The target is a bacterial DUF3168 domain-containing protein.

Target sequence: MSIADIRPALRTFLLADSAVAAAVGGTRIYPVVLPQGQVLPSVVFARISGLGDHHMQGASGLTRPRMQIDAWARTADEASTLADLVKFRLDGDRSPMGAGAAQVQVQGVFFDSERDDYDSESKLFRVSRDYFIWWEER

Starting binder sequence: RPYRVEDLVEAYERGDYRRVARLALRYLRFAFDALREDPDDPEARAVMRFLNRHADEVYAAAERQ

Folding the sequences together gives this model.
Amino acid sequence: MSIADIRPALRTFLLADSAVAAAVGGTRIYPVVLPQGQVLPSVVFARISGLGDHHMQGASGLTRPRMQIDAWARTADEASTLADLVKFRLDGDRSPMGAGAAQVQVQGVFFDSERDDYDSESKLFRVSRDYFIWWEER
Amino acid sequence: RPYRVEDLVEAYERGDYRRVARLALRYLRFAFDALREDPDDPEARAVMRFLNRHADEVYAAAERQ
């Protein structure tokens, strides 16, 4: 038995919001690392390791990954604006993410923490926010 | 009141992980409903902090009971 991967569903869900999609040029949401030389602003998401990395077993099908979602931009204000757009999209009602057989039922998204950062090597600003995404297989 | 974080804590402290797991989905739903109306609701936040911290452990342990 495998648990559906929330990460493709999350990317699709974020891009379905017109404000988020406009901010990232319809495509600039990447897993794990920001590609070198990419147009900004962009979103990067990654699963944060820990207890939530294990597949939950049992009849409930309930899963709670912890996700880091970074908004990268050339200015702090742009990064903060994109981070807010993402948060507003995630604060929505209980709704499915993804499509077809990959669709998952999200019970809710809990915003856990945030931090602002400046990466001196790339000269880019980042707002990182950690979320718990509670979901179950349909 | 439809939920109290103490219900989860008491079951957890006595090792009744099946009870914690049974309550978790209902309490999760109530807590998220409350947080949509008031993001600072203290009972809902307490429920979510408990569940965020303990869910993986509880579900694994509940399967073994």
């Amino acid at each position: 038995m495998s648990i559906a991967d929330i990460r493709p569903a999350l990317r699709t869900f974020l891009l379905a919001d017109s404000a988020v999609a406009a901010a990232v040029g319809g495509t600039r949401i990447y897993p794990v690392v920001l590609p070198q030389g990419q147009v900004l602003p962009s979103v990067v998401f990654a699963r944060i390791s820990g207890l939530g990395d294990h597949h939950m077993q049992g009849a409930s099908g309930l899963t709670r990954p912890r996700m880091q979602i970074d908004a990268w931009a050339r200015t702090a204000d742009e990064a903060s604006t994109l981070a807010d757009l993402v948060k507003f999209r995630l604060d929505g009602d209980r709704s499915p993410m993804g499509a077809g057989a990959a669709q998952v039922q999200v019970q809710g998204v809990f915003f856990d923490s945030e931090r602002d950062d400046y990466d001196s090597e790339s000269k880019l600003f980042r707002v990182s926010r950690d979320y718990f995404i509670w979901w179950e297989e349909r | 009141r439809p939920y109290r974080v103490e219900d989860l804590v008491e079951a957890y402290e006595r090792g009744d992980y099946r009870r914690v797991a049974r309550l978790a989905l209902r309490y999760l739903r109530f807590a998220f409903d409350a947080l949509r109306e008031d993001p600072d609701d203290p009972e809902a936040r307490a429920v979510m902090r408990f569940l965020n911290r303990h869910a993986d452990e509880v579900y694994a342990a509940a399967e073994r009971q």

All structures here are models, and every effect on binding is a prediction drawn from them rather than a measurement.

## Round 1: Positions 25 and 52

The starting binder, the first reference, receives Leu25 to Val and Asn52 to Leu. Leu25 rests against target Leu62 and Gln107, while Asn52 touches target Phe132 and hydrogen-bonds with Arg64 and Trp134. Predicted binding is reduced. The variant cannot be placed reliably, but Val's shorter reach or Leu's nonpolar side chain could be responsible.

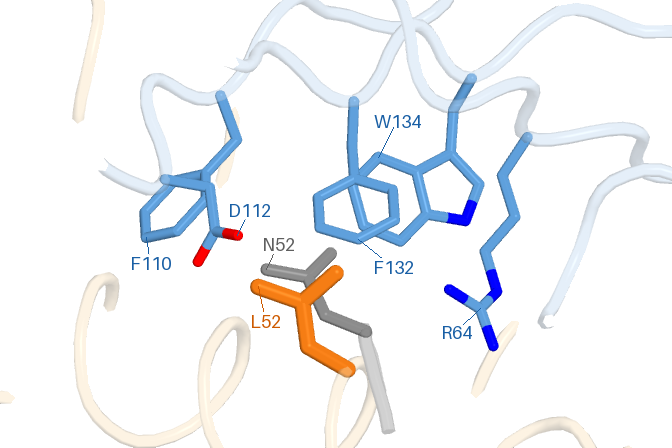
Asn52 to Leu near target Arg64, Phe132 and Trp134, with the old side chain gray, the new one orange and target residues blue. Dashes in these pictures mark polar contacts in a single prediction; the description keeps to bonds found in a majority of the models.

## Round 2: Position 52

Asn52, with those same contacts, is mutated alone to Ser. Predicted binding is essentially unchanged, so the reference stays. Ser keeps all of these partners, suggesting that a small polar residue suffices. Binder Arg53 gains a salt bridge to target Asp112, while binder Arg29 loses a hydrogen bond to target Arg94.

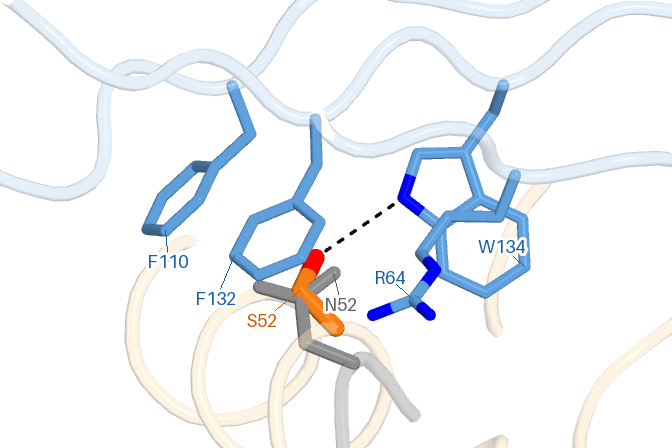
Asn52 to Ser beside target Arg64, Phe132 and Trp134.

## Round 3: Positions 36 and 51

Arg36 to Ile is paired with Leu51 to Tyr. Arg36 hydrogen-bonds to the backbone of target Gln107, and Leu51 lies against target Trp134. The pair is computed to be unfavorable, and its placement is uncertain. Ile cannot make that side-chain hydrogen bond, and Tyr may be too bulky.

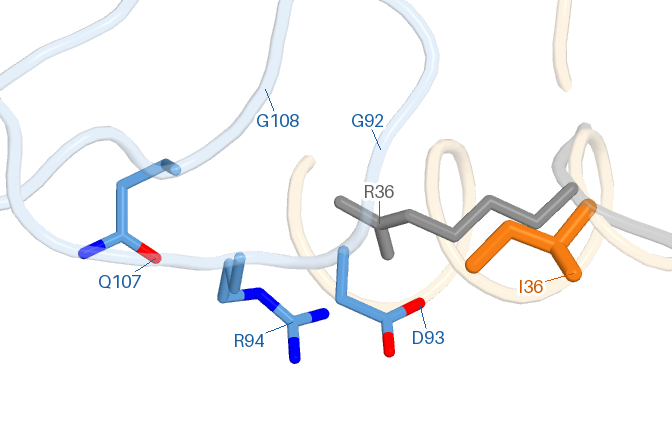
Arg36 to Ile, overlaid on the reference pose near target Arg94 and Gln107.

## Round 4: Positions 25 and 29

The mutations are Leu25 to Arg and Arg29 to Gln. Leu25 contacts target Leu62 and Gln107, while Arg29 hydrogen-bonds with target Arg94 and Gln107 and pairs with Glu136. Predicted binding holds about level, and the reference stays. Both new residues only graze the target, which suggests that the original contacts are dispensable.

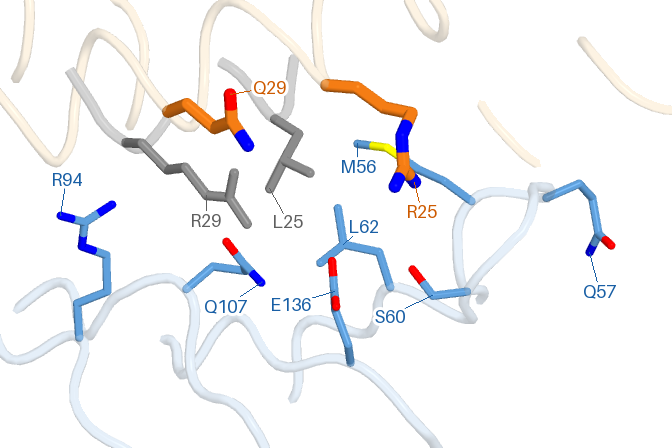
Leu25 to Arg and Arg29 to Gln near target Leu62, Gln107 and Glu136.

## Round 5: Positions 24 and 25

Ala24 to Leu accompanies Leu25 to His on the second helix. Ala24 has no consistent partner, and Leu25 meets target Leu62 and Gln107. The combination is expected to help and becomes the reference. Leu24 brushes target Leu62 and Trp134, His25 brushes Leu62 and Glu136, and binder Arg29 loses its polar contacts. Leu24 may extend the nonpolar face, but such light contacts do not explain the gain.

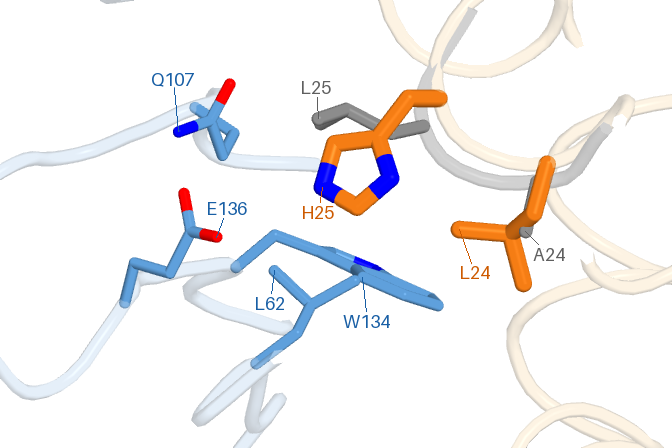
Ala24 to Leu and Leu25 to His near target Leu62, Trp134 and Glu136.

## Round 6: Position 59

Tyr59, on the third helix and now resting against target Gln57, is mutated to Phe. Predicted binding is about the same, leaving the reference in place. Phe leans on target Met56 instead, so the hydroxyl appears to contribute little.

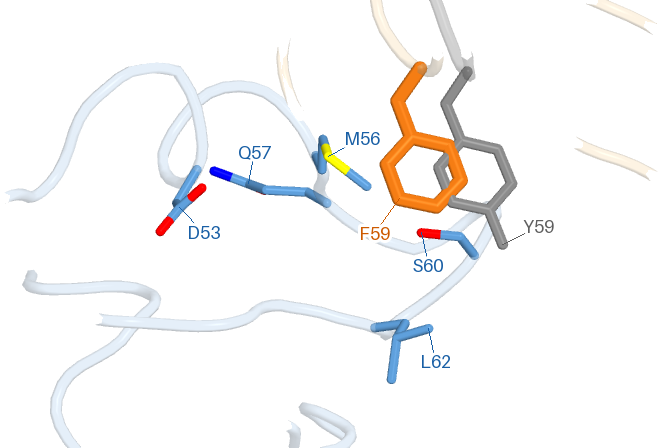
Tyr59 to Phe beside target Met56 and Gln57.

## Round 7: Position 32

Phe32 to Leu alters a residue that covers target Gln107, Gly108, Val109, Phe110 and Trp134. The mutation is computed to be unfavorable. Leu reaches only Gln107 and Phe110, and binder Leu35 and Arg45 lose touch with Phe110. A broad, flat ring probably suits this strand surface, where glycine leaves room, better than a smaller branched chain.

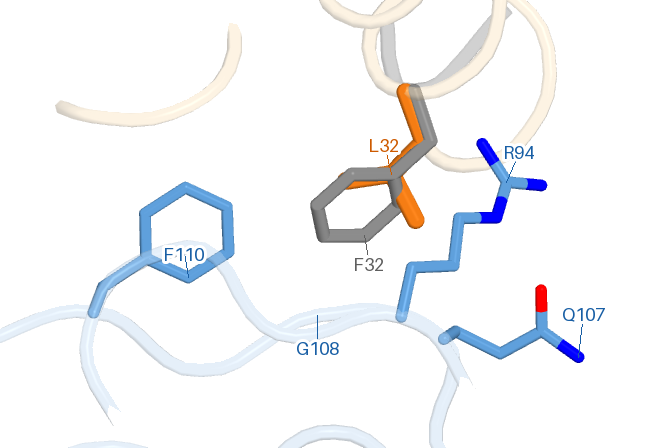
Phe32 to Leu near target Gln107, Gly108 and Phe110, with the old binder overlaid on the new pose.

## Round 8: Position 45

Arg45, which lies against target Phe110, is mutated to Trp. Predicted binding is sharply reduced, and no dependable complex emerges. Arginine's flexible chain and charged tip can lie along an aromatic ring, whereas the rigid indole may not fit.

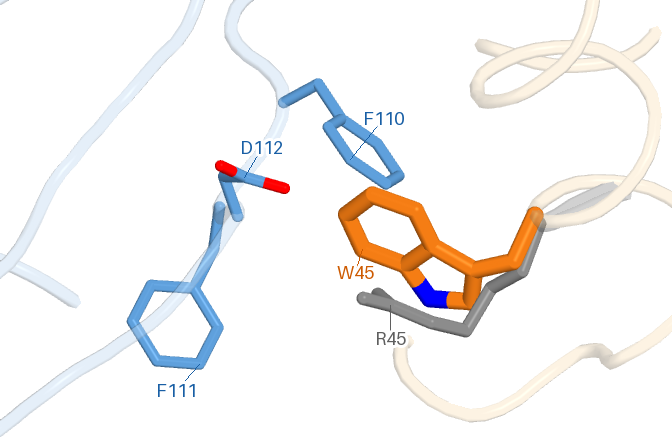
Arg45 to Trp, overlaid on the reference pose near target Phe110, Phe111 and Asp112.

## Round 9: Positions 5 and 32

Val5 to Leu is combined with Phe32 to Leu. Val5, in the first helix, has no regular target contact, while Phe32 spans target Gln107 through Phe110 and Trp134. The pair is expected to hurt, and its pose is unresolved. Losing the ring could account for this, as in round 7.

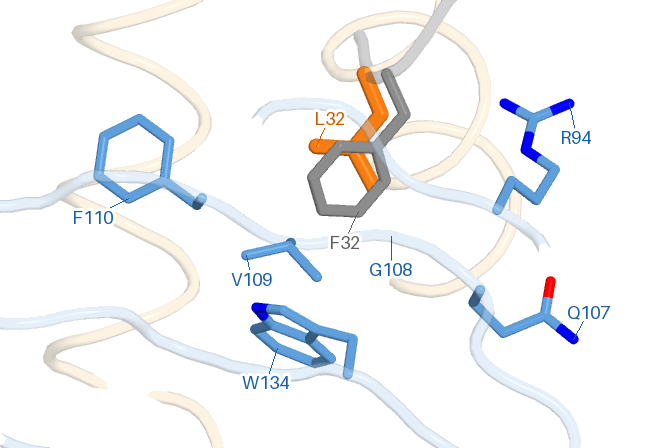
Phe32 to Leu near target Gln107, Phe110 and Trp134.

## Round 10: Positions 55 and 59

Ala55 to Pro and Tyr59 to Arg replace residues touching target Trp134 and Gln57, respectively. Together they are computed to be strongly unfavorable, with no trustworthy pose. Proline tends to disrupt helices, and Arg59 may be repelled by target Arg64.

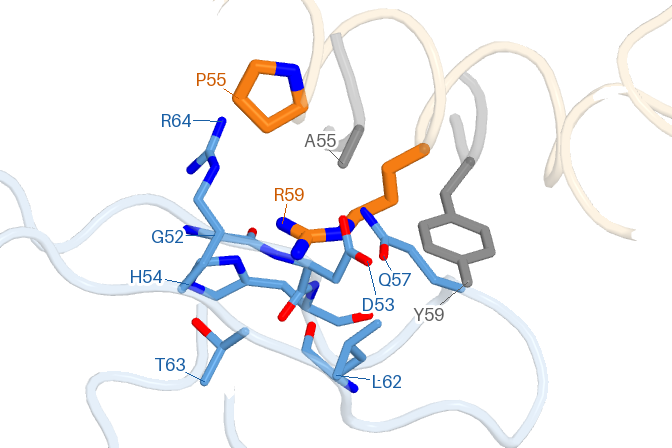
Ala55 to Pro and Tyr59 to Arg, overlaid on the reference pose near target Gln57, Leu62 and Arg64.

## Round 11: Positions 33 and 63

This round makes Asp33 to Arg and Glu63 to Tyr. Asp33 forms a salt bridge with target Arg94, and Glu63 touches target Gln57 and hydrogen-bonds to the Gly58 backbone. Predicted binding is greatly reduced. Although the pose is uncertain, charge reversal beside Arg94 is a plausible cause, and Tyr63 may contribute.

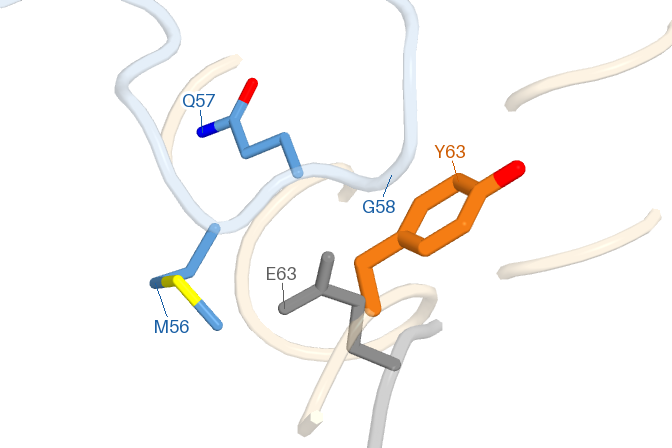
Glu63 to Tyr, overlaid on the reference pose near target Met56, Gln57 and Gly58.

## Round 12: Positions 32 and 56

Phe32 to Met comes with Asp56 to Arg. Phe32 covers the target patch around Phe110 and Trp134, and Asp56 pairs with target Arg64 while lying near Asp53. The mutations are expected to hurt severely. No reliable placement is found, perhaps because the ring is lost and a salt bridge gives way to repulsion.

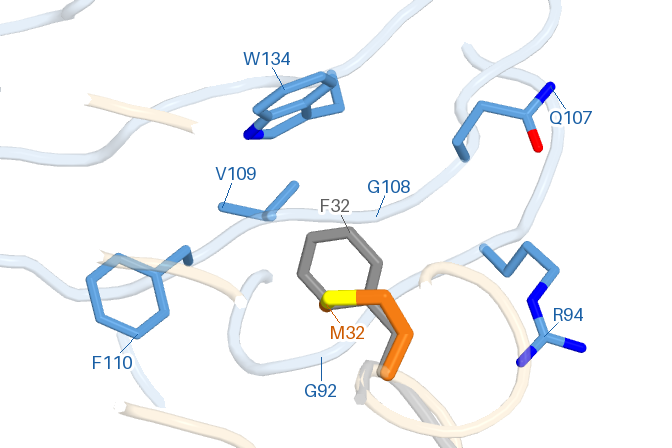
Phe32 to Met, overlaid on the reference pose near target Gly108, Phe110 and Trp134.

## Round 13: Positions 32 and 63

Phe32 to Leu is joined by Glu63 to Ala. Phe32 sits on that same aromatic patch, and Glu63 contacts target Gln57 and Gly58. This pair is computed to be unfavorable, with a doubtful pose. Because Leu32 alone has a similar predicted effect, little can be concluded about Glu63.

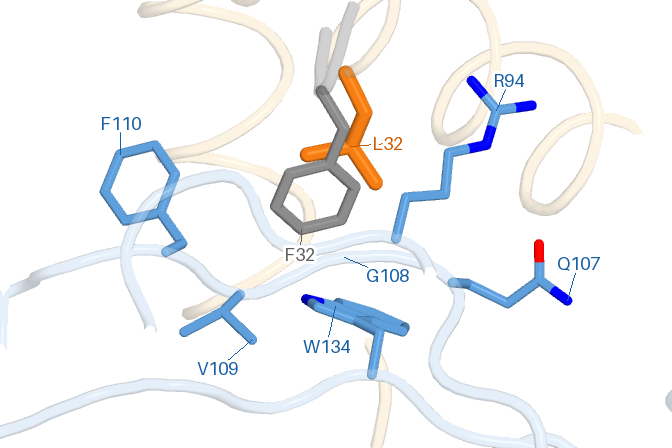
Phe32 to Leu beside target Val109, Phe110 and Trp134.

## Round 14: Positions 28 and 59

Leu28 to Met is made alongside Tyr59 to Glu. Leu28 nestles against target Leu62, Gln107 and Trp134, and Tyr59 against Gln57. Predicted binding is improved, and the variant becomes the reference. Met28 keeps the same partners, while Glu59 hydrogen-bonds to target Ser60 and forms a salt bridge with Arg64. Binder Arg49 also settles against target Phe110. The added charge pairing and Met's flexibility are both plausible reasons, and their effects cannot be separated.

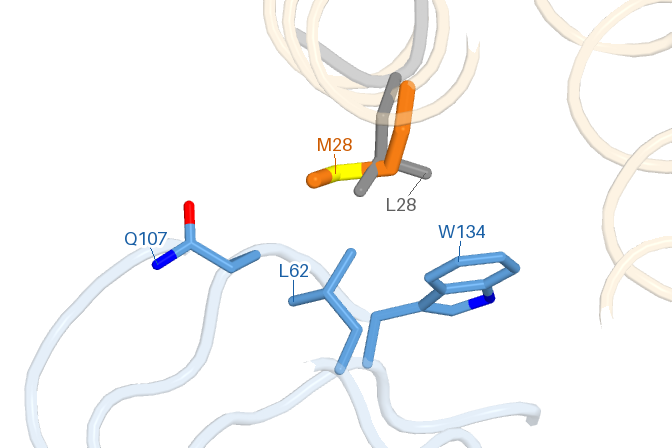
Leu28 to Met among target Leu62, Gln107 and Trp134.

## Round 15: Position 49

Arg49, which rests on target Phe110 and pairs with Asp112, is mutated to Val. The change is expected to hurt substantially, and the complex cannot be modeled with confidence. Short, uncharged Val presumably cannot serve both partners, and it is also less suited to a helix.

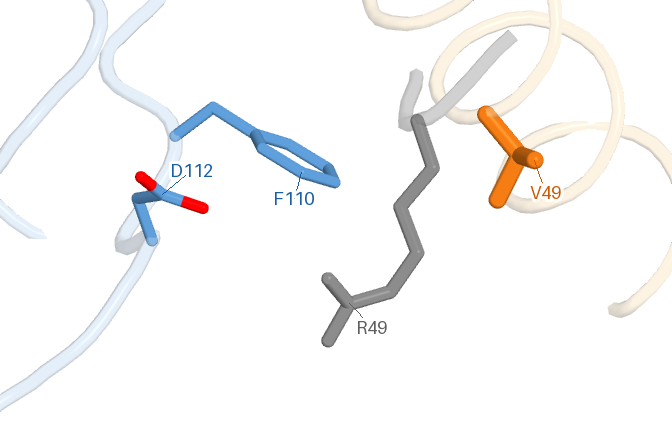
Arg49 to Val near target Phe110 and Asp112.

## Round 16: Positions 36 and 59

Arg36 to Lys is coupled with Glu59 to Arg. Arg36 now touches target Arg94 and hydrogen-bonds to the Gly92 backbone, while Glu59 engages target Ser60 and Arg64. Predicted binding is far lower, and the pose is unreliable. Repulsion between Arg59 and target Arg64 would also fit round 10, though Lys36 may share the blame.

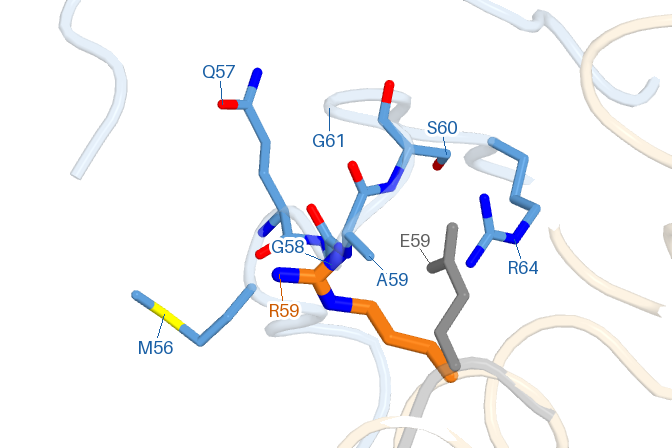
Glu59 to Arg, overlaid on the reference pose near target Gly58, Ser60 and Arg64.

## Round 17: Position 52

Asn52 to Ser is applied to the current reference, where Asn touches target Phe132 and hydrogen-bonds to Trp134. The mutation is computed to be favorable and is carried forward. Ser preserves both contacts, binder Leu24 packs against target Trp134, and binder Arg53 pairs with target Asp112, although binder Leu35 leaves Phe110. The smaller side chain may let its neighbors settle closer. Since it is neutral in round 2, its benefit seems to depend on the intervening mutations.

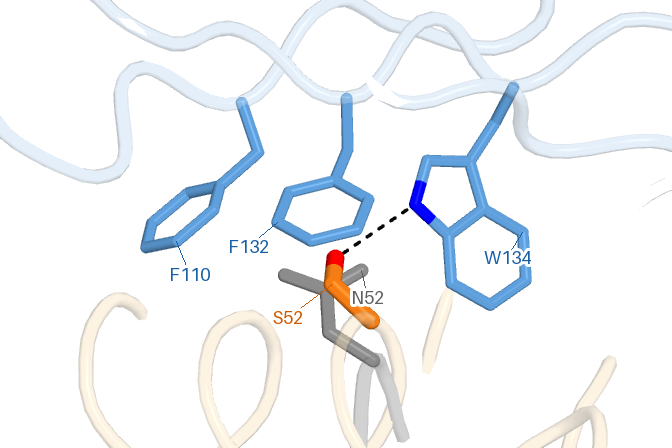
Asn52 to Ser beside target Phe110, Phe132 and Trp134.

## The final design

The best design overall carries Ala24 to Leu, Leu25 to His, Leu28 to Met, Asn52 to Ser and Tyr59 to Glu. Its predicted binding is much improved over the start, and its interface is modeled with confidence.

Final binder sequence: RPYRVEDLVEAYERGDYRRVARLLHRYMRFAFDALREDPDDPEARAVMRFLSRHADEVEAAAERQ

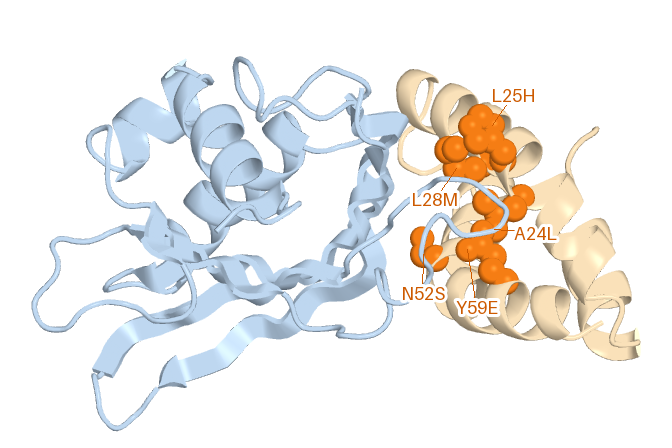
The final complex, with the target pale blue, the binder pale orange and the mutated side chains as orange spheres.

The predictions favor a nonpolar center over target Leu62, Phe110 and Trp134. Binder position 32 is best served by Phe, surrounded by hydrophobic side chains at 24, 28, 48 and 51. Position 52 suits a small polar residue that can hydrogen-bond to target Trp134, while 25 and 29 appear more tolerant.

Around this center, the models favor complementary charges. Binder Arg45 and Arg49 lie against target Phe110, and Arg49 and Arg53 pair with Asp112. Acidic residues at binder positions 56 and 59 meet target Arg64, and one at 33 meets Arg94.

The clearest changes to avoid are Leu at 32, Trp at 45 and Val at 49, each computed to be unfavorable on its own. On evidence from paired mutations only, the predictions also disfavor replacing Arg36, putting proline at 55, and placing arginine at 33, 56 or 59, close to the target's own arginines.